# Fitting an antibody Fv to a tail fiber assembly protein

The starting design is an antibody Fv that lies across a helical face of a tail fiber assembly protein and the loops beside it.

Target: MSTLYAVIENGVVVNTIVYDGEAELDIFDNQQLVSISDTAAVSPGIGWLYSNGEFIAPPEPERQHEELVAEAEQIKQSLIDSSLASIDLIQLKLRAGRKLTPEETTRLNAVLDYVDAVSAVDTDAAPNIDWPEFPAAK

Starting design: VH: EVQLVESGAEVKKPGSSVKVSCKASGGTFFIVVISWVRQAPGQGLEWMGRIITGLGNTRYAQKFQGRVTITADESTSTAYMELSSLRSEDTAVYYCARGKGGLSPRGFKYWGQGTTVTVSS VL: QSALTQPASVSGSLGQSVTISCTGTSSDVGDMDYVSWYQQHPGKAPNLMIYDSNRASGVSNRFSGSKSGNTASLTISGLQAEDEADYYCSSYISIYEVVFGGGTKLTVL

Here is the predicted structure of the unmutated complex.
Amino acid sequence: MSTLYAVIENGVVVNTIVYDGEAELDIFDNQQLVSISDTAAVSPGIGWLYSNGEFIAPPEPERQHEELVAEAEQIKQSLIDSSLASIDLIQLKLRAGRKLTPEETTRLNAVLDYVDAVSAVDTDAAPNIDWPEFPAAK
Amino acid sequence: EVQLVESGAEVKKPGSSVKVSCKASGGTFFIVVISWVRQAPGQGLEWMGRIITGLGNTRYAQKFQGRVTITADESTSTAYMELSSLRSEDTAVYYCARGKGGLSPRGFKYWGQGTTVTVSS
Amino acid sequence: QSALTQPASVSGSLGQSVTISCTGTSSDVGDMDYVSWYQQHPGKAPNLMIYDSNRASGVSNRFSGSKSGNTASLTISGLQAEDEADYYCSSYISIYEVVFGGGTKLTVL
Repeated sequence: MSTLYAVIENGVVVNTIVYDGEAELDIFDNQQLVSISDTAAVSPGIGWLYSNGEFIAPPEPERQHEELVAEAEQIKQSLIDSSLASIDLIQLKLRAGRKLTPEETTRLNAVLDYVDAVSAVDTDAAPNIDWPEFPAAK
Repeated sequence: EVQLVESGAEVKKPGSSVKVSCKASGGTFFIVVISWVRQAPGQGLEWMGRIITGLGNTRYAQKFQGRVTITADESTSTAYMELSSLRSEDTAVYYCARGKGGLSPRGFKYWGQGTTVTVSS
Repeated sequence: QSALTQPASVSGSLGQSVTISCTGTSSDVGDMDYVSWYQQHPGKAPNLMIYDSNRASGVSNRFSGSKSGNTASLTISGLQAEDEADYYCSSYISIYEVVFGGGTKLTVL
């Protein structure tokens, strides 16, 4: 019966093969075959580590600073857009020349102050950004 | 005070999916980071991913990419974590967690009580 | 493997001090930003003890956190029986992306 095997070289999975456990294989002297159990939930792949009888997933990939800054810029813009959207009715009232209630005026100014604070965030500090808190208490 | 209450325990078969809910109370649920953290029996804490509510912005740990989906419903103040293609190693307690401030990067002050998910055939 | 390395266990006698280390072992956590420490008793959710070297509200001053280079440390002085628990560090490694250390079991002798 053929099952899945990992080919291990220097503690790293370099290949996976289907193998019956009996046929002669041309593998190098520095390689090891390890059966991959189909009853465990994990399916090791190329690049995984093998140590002390266990398969270990590779670590999280490194992210380039440019990518982190781009993600921070996306979040910054989303914070601004969503905050302004949360006061759409208040903005409509202002454009229509209606008078705001004291509660609506307080809300408007809190959101505008928030947008100003978010706009001032230096995204080059990514990922170490301490974003302003949204001024909603309910 | 912020409180996070999770849905009840689940028993699942391999290959199925589970969706755990996390209802927040005692604070706003708009523009709040909700993280999901799991812990297998006798094992350590494992961060799975997070959502920024209101923005719908998500990030998942590489180990779970493609199997986990985190969503939020601001109208009910509830976050959800769905894990698909379940395996026996997914047997764990699943926590939702958040910071003291909704966007605070200063650790998880508030935790749900945990949802036990058991995957067995 | 976790990108944060903690000793599997530490022990100390009542009234003594212990220190638990947390070391960033890959470029993902080389900066060790926003390091936090959690205490977890069996069957309970983790409890935030330290964030960025500051004690969380209500945490005894017997607990302190520090950081030097790529290693953060939790020090517990005046050990008490209730300090026996598992301890986890975490680091904020991207925009609200977190990694946990493997955990340290503290035994009070």

HC and LC mark the binder's heavy and light chains, each numbered sequentially rather than by an antibody scheme. All structures and changes in binding here are computed, not measured.

HC Phe30, Ile31 and Leu55 cover the target helix around Leu79 and the nearby Phe134. CDR-H3 hydrogen-bonds through its backbone to target Glu133, while HC Leu103 and LC Tyr96 meet target Trp131. Salt bridges reach target Arg63, Glu71 and Asp130. This is the first working design, and any variant that outranks it takes its place.

## 1. LC S94M

LC Ser94, in CDR-L3, hydrogen-bonds to target Arg63. Swapping it for methionine is predicted to weaken binding sharply, so serine stays. The variant cannot be placed on the target with confidence, which leaves its contacts unknown. A long side chain may simply lack room here.

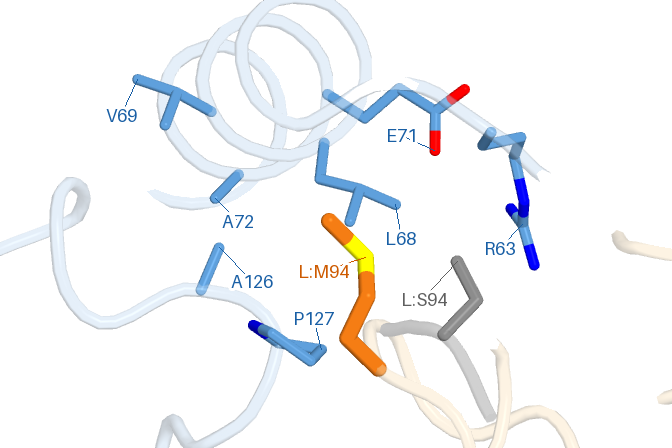
LC S94M near target Arg63, Leu68 and Pro127, with the old side chain gray, the new one orange and target residues blue. These views use one predicted model apiece and draw its polar contacts as dashes; the text counts only contacts that most of the models share.

## 2. HC F30H + LC Y34R

HC Phe30, in CDR-H1, rests against target Ser82, Ser86 and Phe134. LC Tyr34, in CDR-L1, only grazes target Asn128, Ile129 and Asp130. With both swaps, predicted binding is improved, and this becomes the working design.

LC Arg34 lies against target Asn128 and forms a salt bridge with Asp130. HC His30 keeps only target Phe134, and some contacts elsewhere lapse. Placing a positive charge beside an acidic loop is a plausible benefit, but this design alone cannot separate the swaps.

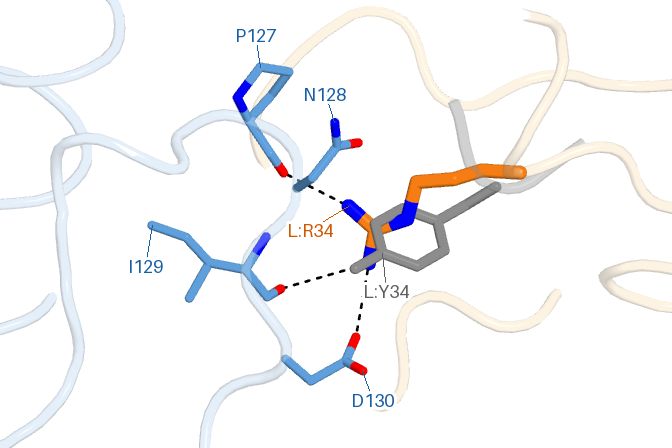
LC Y34R beside target Asn128, Ile129 and Asp130.

## 3. LC Y92L

LC Tyr92, in CDR-L3, has no consistent contact with the target. With leucine there, the modelled interaction gets stronger, and the swap is carried forward.

LC Leu92 settles against target Pro127, while LC Asp33 and Arg34 gain contacts with target Asn128. The smaller nonpolar side chain probably suits the proline ring and lets its neighbors approach the loop.

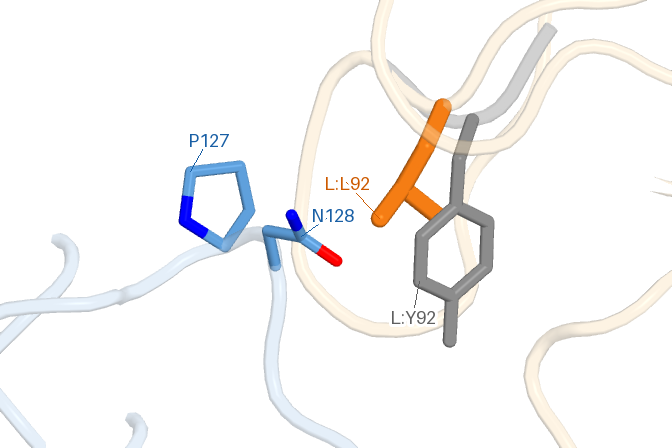
LC Y92L beside target Pro127 and Asn128.

## 4. LC R34N

LC Arg34 hydrogen-bonds to target Asn128 and pairs with Asp130. Asparagine leaves predicted binding essentially unchanged, and the working design keeps arginine.

LC Asn34 preserves the hydrogen bond without the salt bridge, and LC Leu92 and Ser94 pick up contacts. Either these compensate or the charge matters less than a polar group that reaches the loop.

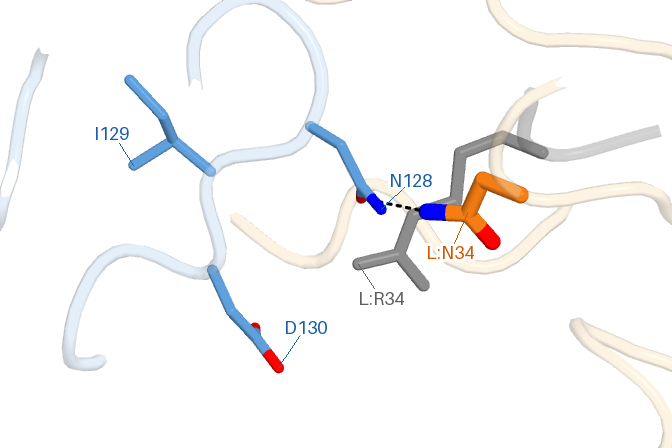
LC R34N next to target Asn128, Ile129 and Asp130.

## 5. HC S104G

HC Ser104, in CDR-H3, makes a backbone hydrogen bond to target Glu133. Glycine is expected to reduce affinity greatly and is not kept.

The hydrogen bond survives, and the loss of packing between HC Pro105 and target Asp130 hardly explains so large a drop. Glycine allows more backbone conformations, so the loop may become costlier to hold in its bound shape.

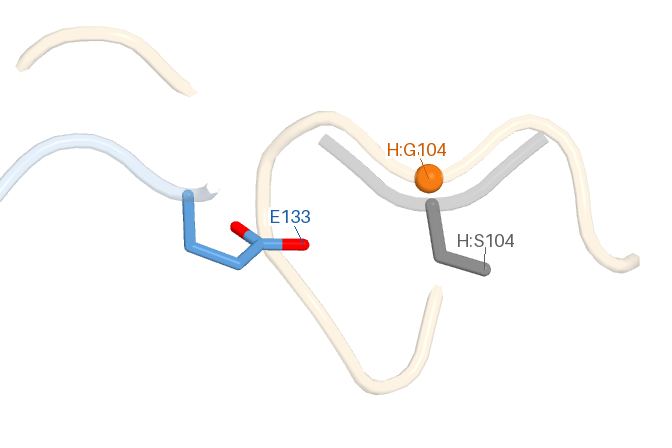
HC S104G beside target Glu133.

## 6. LC L92W

Tryptophan replaces LC Leu92, which sits against target Pro127. The modelled interface deteriorates, so leucine remains.

LC Trp92 finds no stable partner, and LC Asp33 and Arg34 lose contacts with target Asn128. Tyrosine also failed to engage here, which suggests that bulky aromatic rings fit this spot poorly.

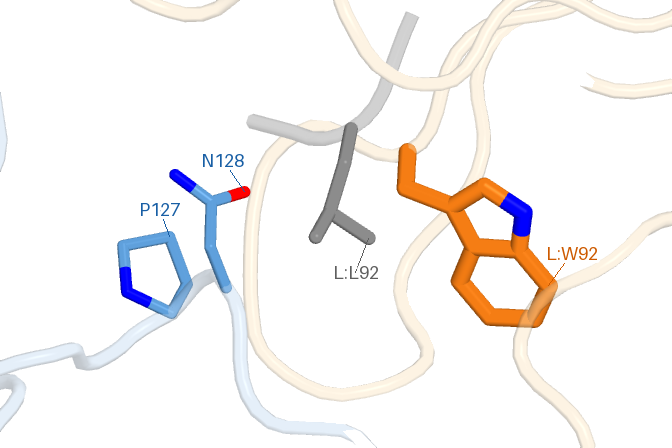
LC L92W near target Pro127 and Asn128.

## 7. HC R59Y

HC Arg59, in CDR-H2, forms a salt bridge with target Glu71 but also lies near the like-charged Arg63. With tyrosine, predicted binding is much reduced, and the swap is dropped.

No reliable bound arrangement emerges. The attraction to target Glu71 is probably worth more than any relief from repulsion.

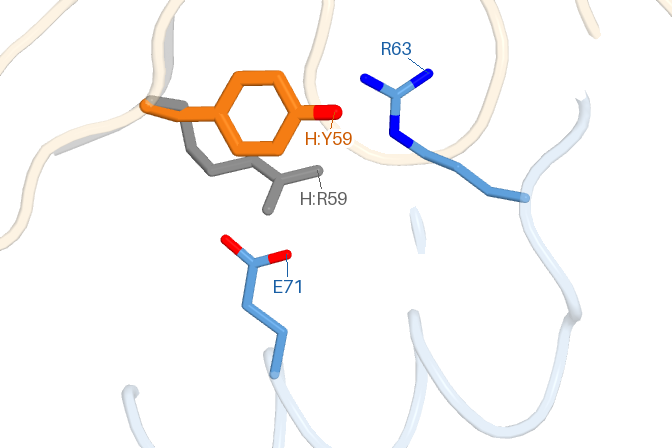
HC R59Y laid onto the earlier design's pose, beside target Arg63 and Glu71.

## 8. HC R59N

The same HC Arg59, close to target Glu71 and Arg63, now becomes a small, neutral asparagine. The modelled interaction gets far weaker, and arginine stays.

HC Asn59 scarcely reaches target Glu71, and HC Leu103 slips off target Leu79. Since both an aromatic and a small polar replacement fare badly, the position appears to need arginine's charge and reach.

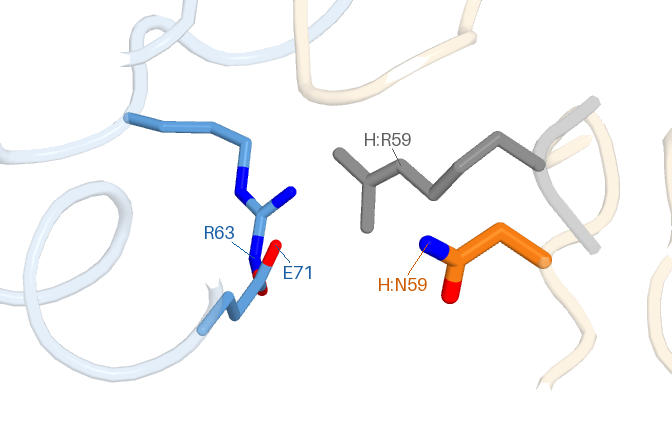
HC R59N near target Arg63 and Glu71.

## 9. HC G102H

HC Gly102, in CDR-H3, hydrogen-bonds through its backbone to target Glu133. Histidine is predicted to weaken binding, so the working design retains glycine.

The bond persists and HC Ile31 regains target Leu79, but HC Leu103 loses its packing against target Glu133. Adding a side chain may nudge the loop out of a shape that glycine adopts easily.

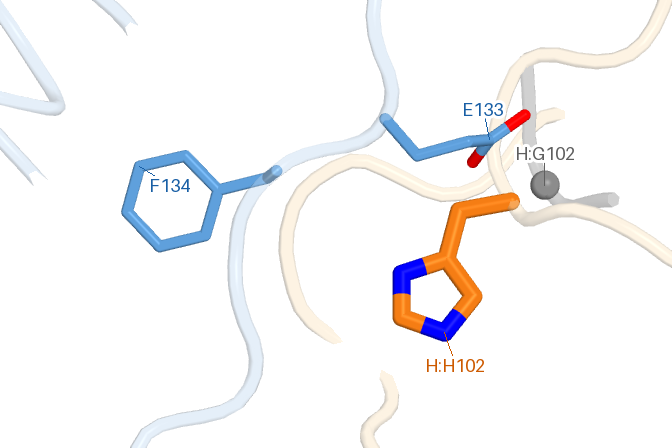
HC G102H beside target Glu133 and Phe134.

## 10. LC E97R

LC Glu97, in CDR-L3, pairs with target Arg63 while sitting close to the like-charged Glu60. After the charge is reversed, predicted binding is about the same, and glutamate is retained.

LC Arg97 forms a salt bridge with target Glu60 instead. This target loop offers both charges, so one pairing seems to stand in for the other.

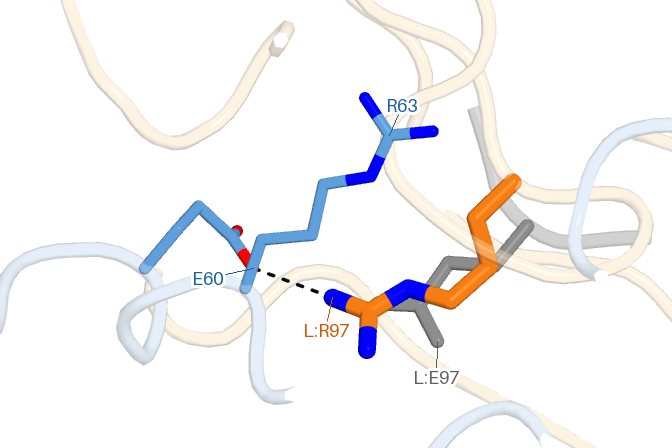
LC E97R near target Glu60 and Arg63.

## 11. HC H30F

HC His30 touches only target Phe134. Returning it to phenylalanine is expected to enhance affinity, and the swap joins the working design.

HC Phe30 again spans target Ser82, Ser86 and Phe134. HC Ile31 and Leu55 gain target Leu79, and HC Thr28 reaches target Ala136, although CDR-H3 gives up some packing. The larger, less polar ring probably covers this surface better. The result also suggests that LC Y34R supplied the gain in design 2.

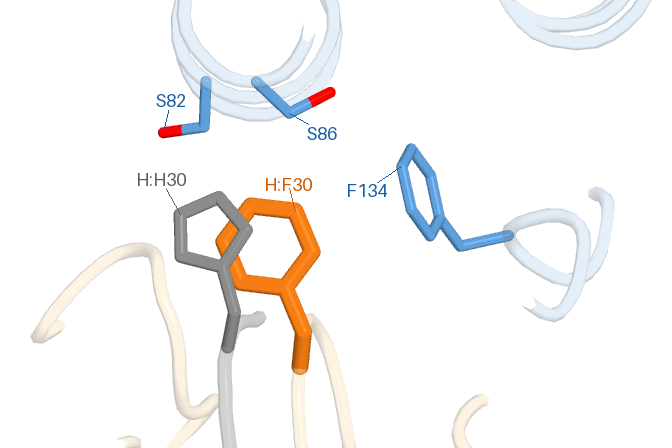
HC H30F beside target Ser82, Ser86 and Phe134.

## 12. HC L55I + HC P105R

HC Leu55, in CDR-H2, lies on target Ser78 and Leu79. HC Pro105, in CDR-H3, just brushes target Ile129 and Asp130. The modelled interface improves, and both swaps are carried forward.

HC Ile55 keeps the same partners. HC Arg105 runs along target Asn128 and Ile129, hydrogen-bonds to the latter's backbone and forms a salt bridge with target Asp130, which HC Arg106 relinquishes. HC Asn57 and Arg59 also gain packing on the helix. The new arginine is the more conspicuous change, but either swap could contribute.

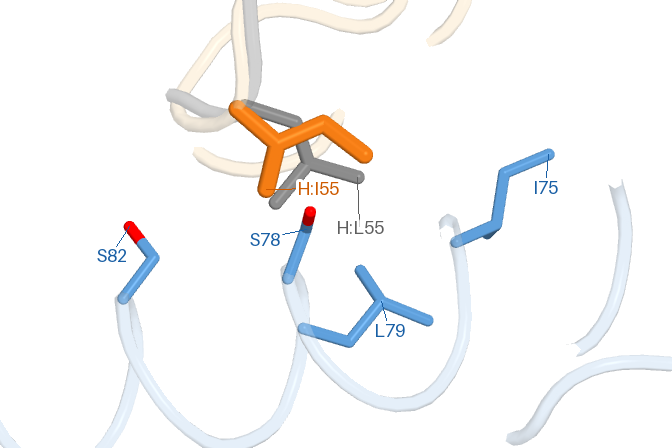
HC L55I near target Ser78 and Leu79, with the old binder laid onto the new pose.

## 13. HC G102Y + HC L103F

HC Gly102 and Leu103 both make backbone hydrogen bonds to target Glu133, and the leucine also leans on target Trp131. With aromatic residues at both positions, predicted binding is greatly reduced, and neither is kept.

HC Tyr102 holds its bond and HC Phe103 touches target Leu79 and Trp131, but HC Phe103 and Ser104 no longer bond to target Glu133. The added bulk likely displaces the loop's backbone, though each swap's share is unknown.

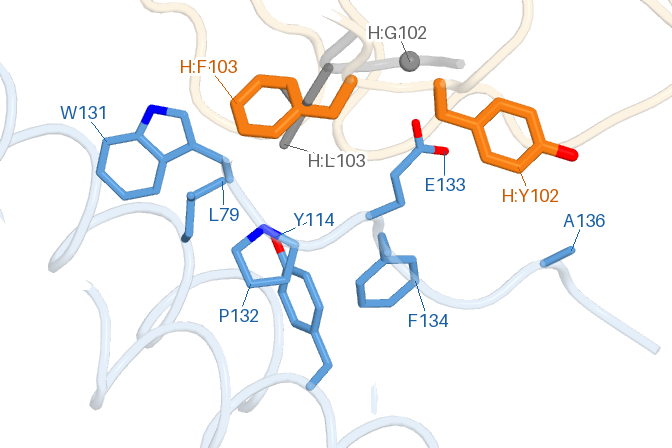
HC G102Y + HC L103F among target Leu79, Trp131, Glu133 and Phe134.

## 14. HC I31L + LC S94G

HC Ile31, in CDR-H1, contacts target Leu79 and Phe134, and LC Ser94 hydrogen-bonds to target Arg63. The pair leaves predicted binding roughly unchanged, so the working design stands.

HC Leu31 adds target Tyr114 to its partners, while LC Gly94 loses the hydrogen bond and only skims the target. Both swaps may be neutral, or they may cancel. Tolerance of glycine fits the idea that methionine was too large in design 1.

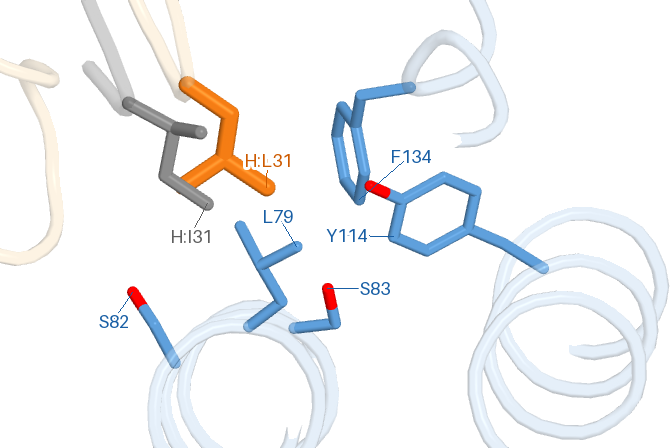
HC I31L beside target Leu79, Tyr114 and Phe134.

## 15. HC I31L + HC I55L

HC Ile31 touches target Leu79 and Phe134, and HC Ile55 touches target Ser78 and Leu79. When both become leucine, the modelled interaction gets much weaker, and the isoleucines stay.

The leucines keep those partners, but CDR-H2 loses other contacts: HC Arg50 with target Glu71, HC Gly54 with target Ser82, and HC Asn57 with target Ile75. Isoleucine branches next to the backbone and may help brace this loop. Because HC I31L was tolerated in design 14, suspicion falls on HC I55L or on the combination.

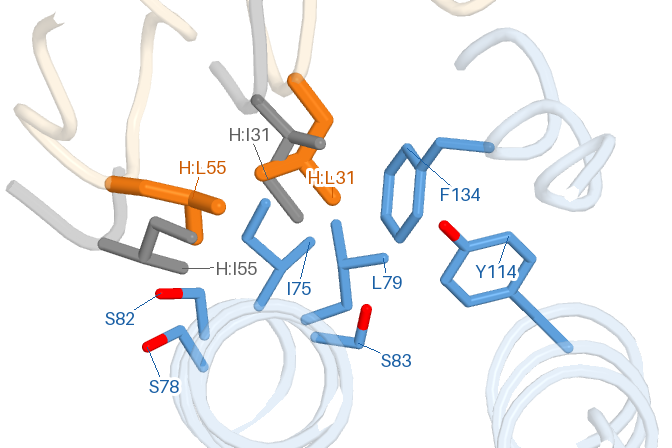
HC I31L + HC I55L near target Ile75, Ser78, Leu79, Ser82 and Phe134.

## The final design and what the target wants

Design 12 is the best overall, with predicted binding far stronger than at the start. It carries HC L55I + HC P105R + LC Y34R + LC Y92L, and its interface is modelled with confidence.

Final design: VH: EVQLVESGAEVKKPGSSVKVSCKASGGTFFIVVISWVRQAPGQGLEWMGRIITGIGNTRYAQKFQGRVTITADESTSTAYMELSSLRSEDTAVYYCARGKGGLSRRGFKYWGQGTTVTVSS VL: QSALTQPASVSGSLGQSVTISCTGTSSDVGDMDRVSWYQQHPGKAPNLMIYDSNRASGVSNRFSGSKSGNTASLTISGLQAEDEADYYCSSLISIYEVVFGGGTKLTVL

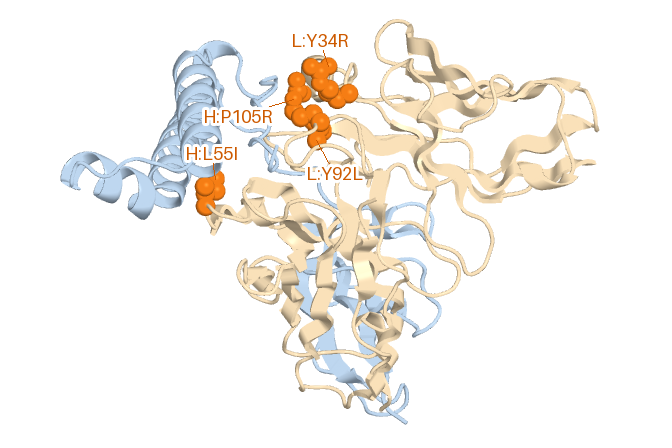
The final complex, with the target pale blue, the binder pale orange and side chains that differ from the start as orange spheres.

Over the target's helical face and Phe134, the predictions favor nonpolar side chains: phenylalanine at HC 30 and isoleucines at HC 31 and 55. They also favor arginine at HC 59 to reach target Glu71.

Along the target loop from Pro127 to Asp130, they favor leucine at LC 92, a polar donor such as arginine or asparagine at LC 34, and arginine at HC 105, which was introduced only alongside HC L55I. Against target Trp131 and Glu133, they favor keeping HC Gly102, Leu103 and Ser104 with their backbone hydrogen bonds. LC 97 tolerates either charge.

The predictions argue against large aromatics at LC 92, a long side chain at LC 94, neutral replacements at HC 59, extra bulk at HC 102 alone or with HC 103, glycine at HC 104, and leucines at HC 31 and 55 together.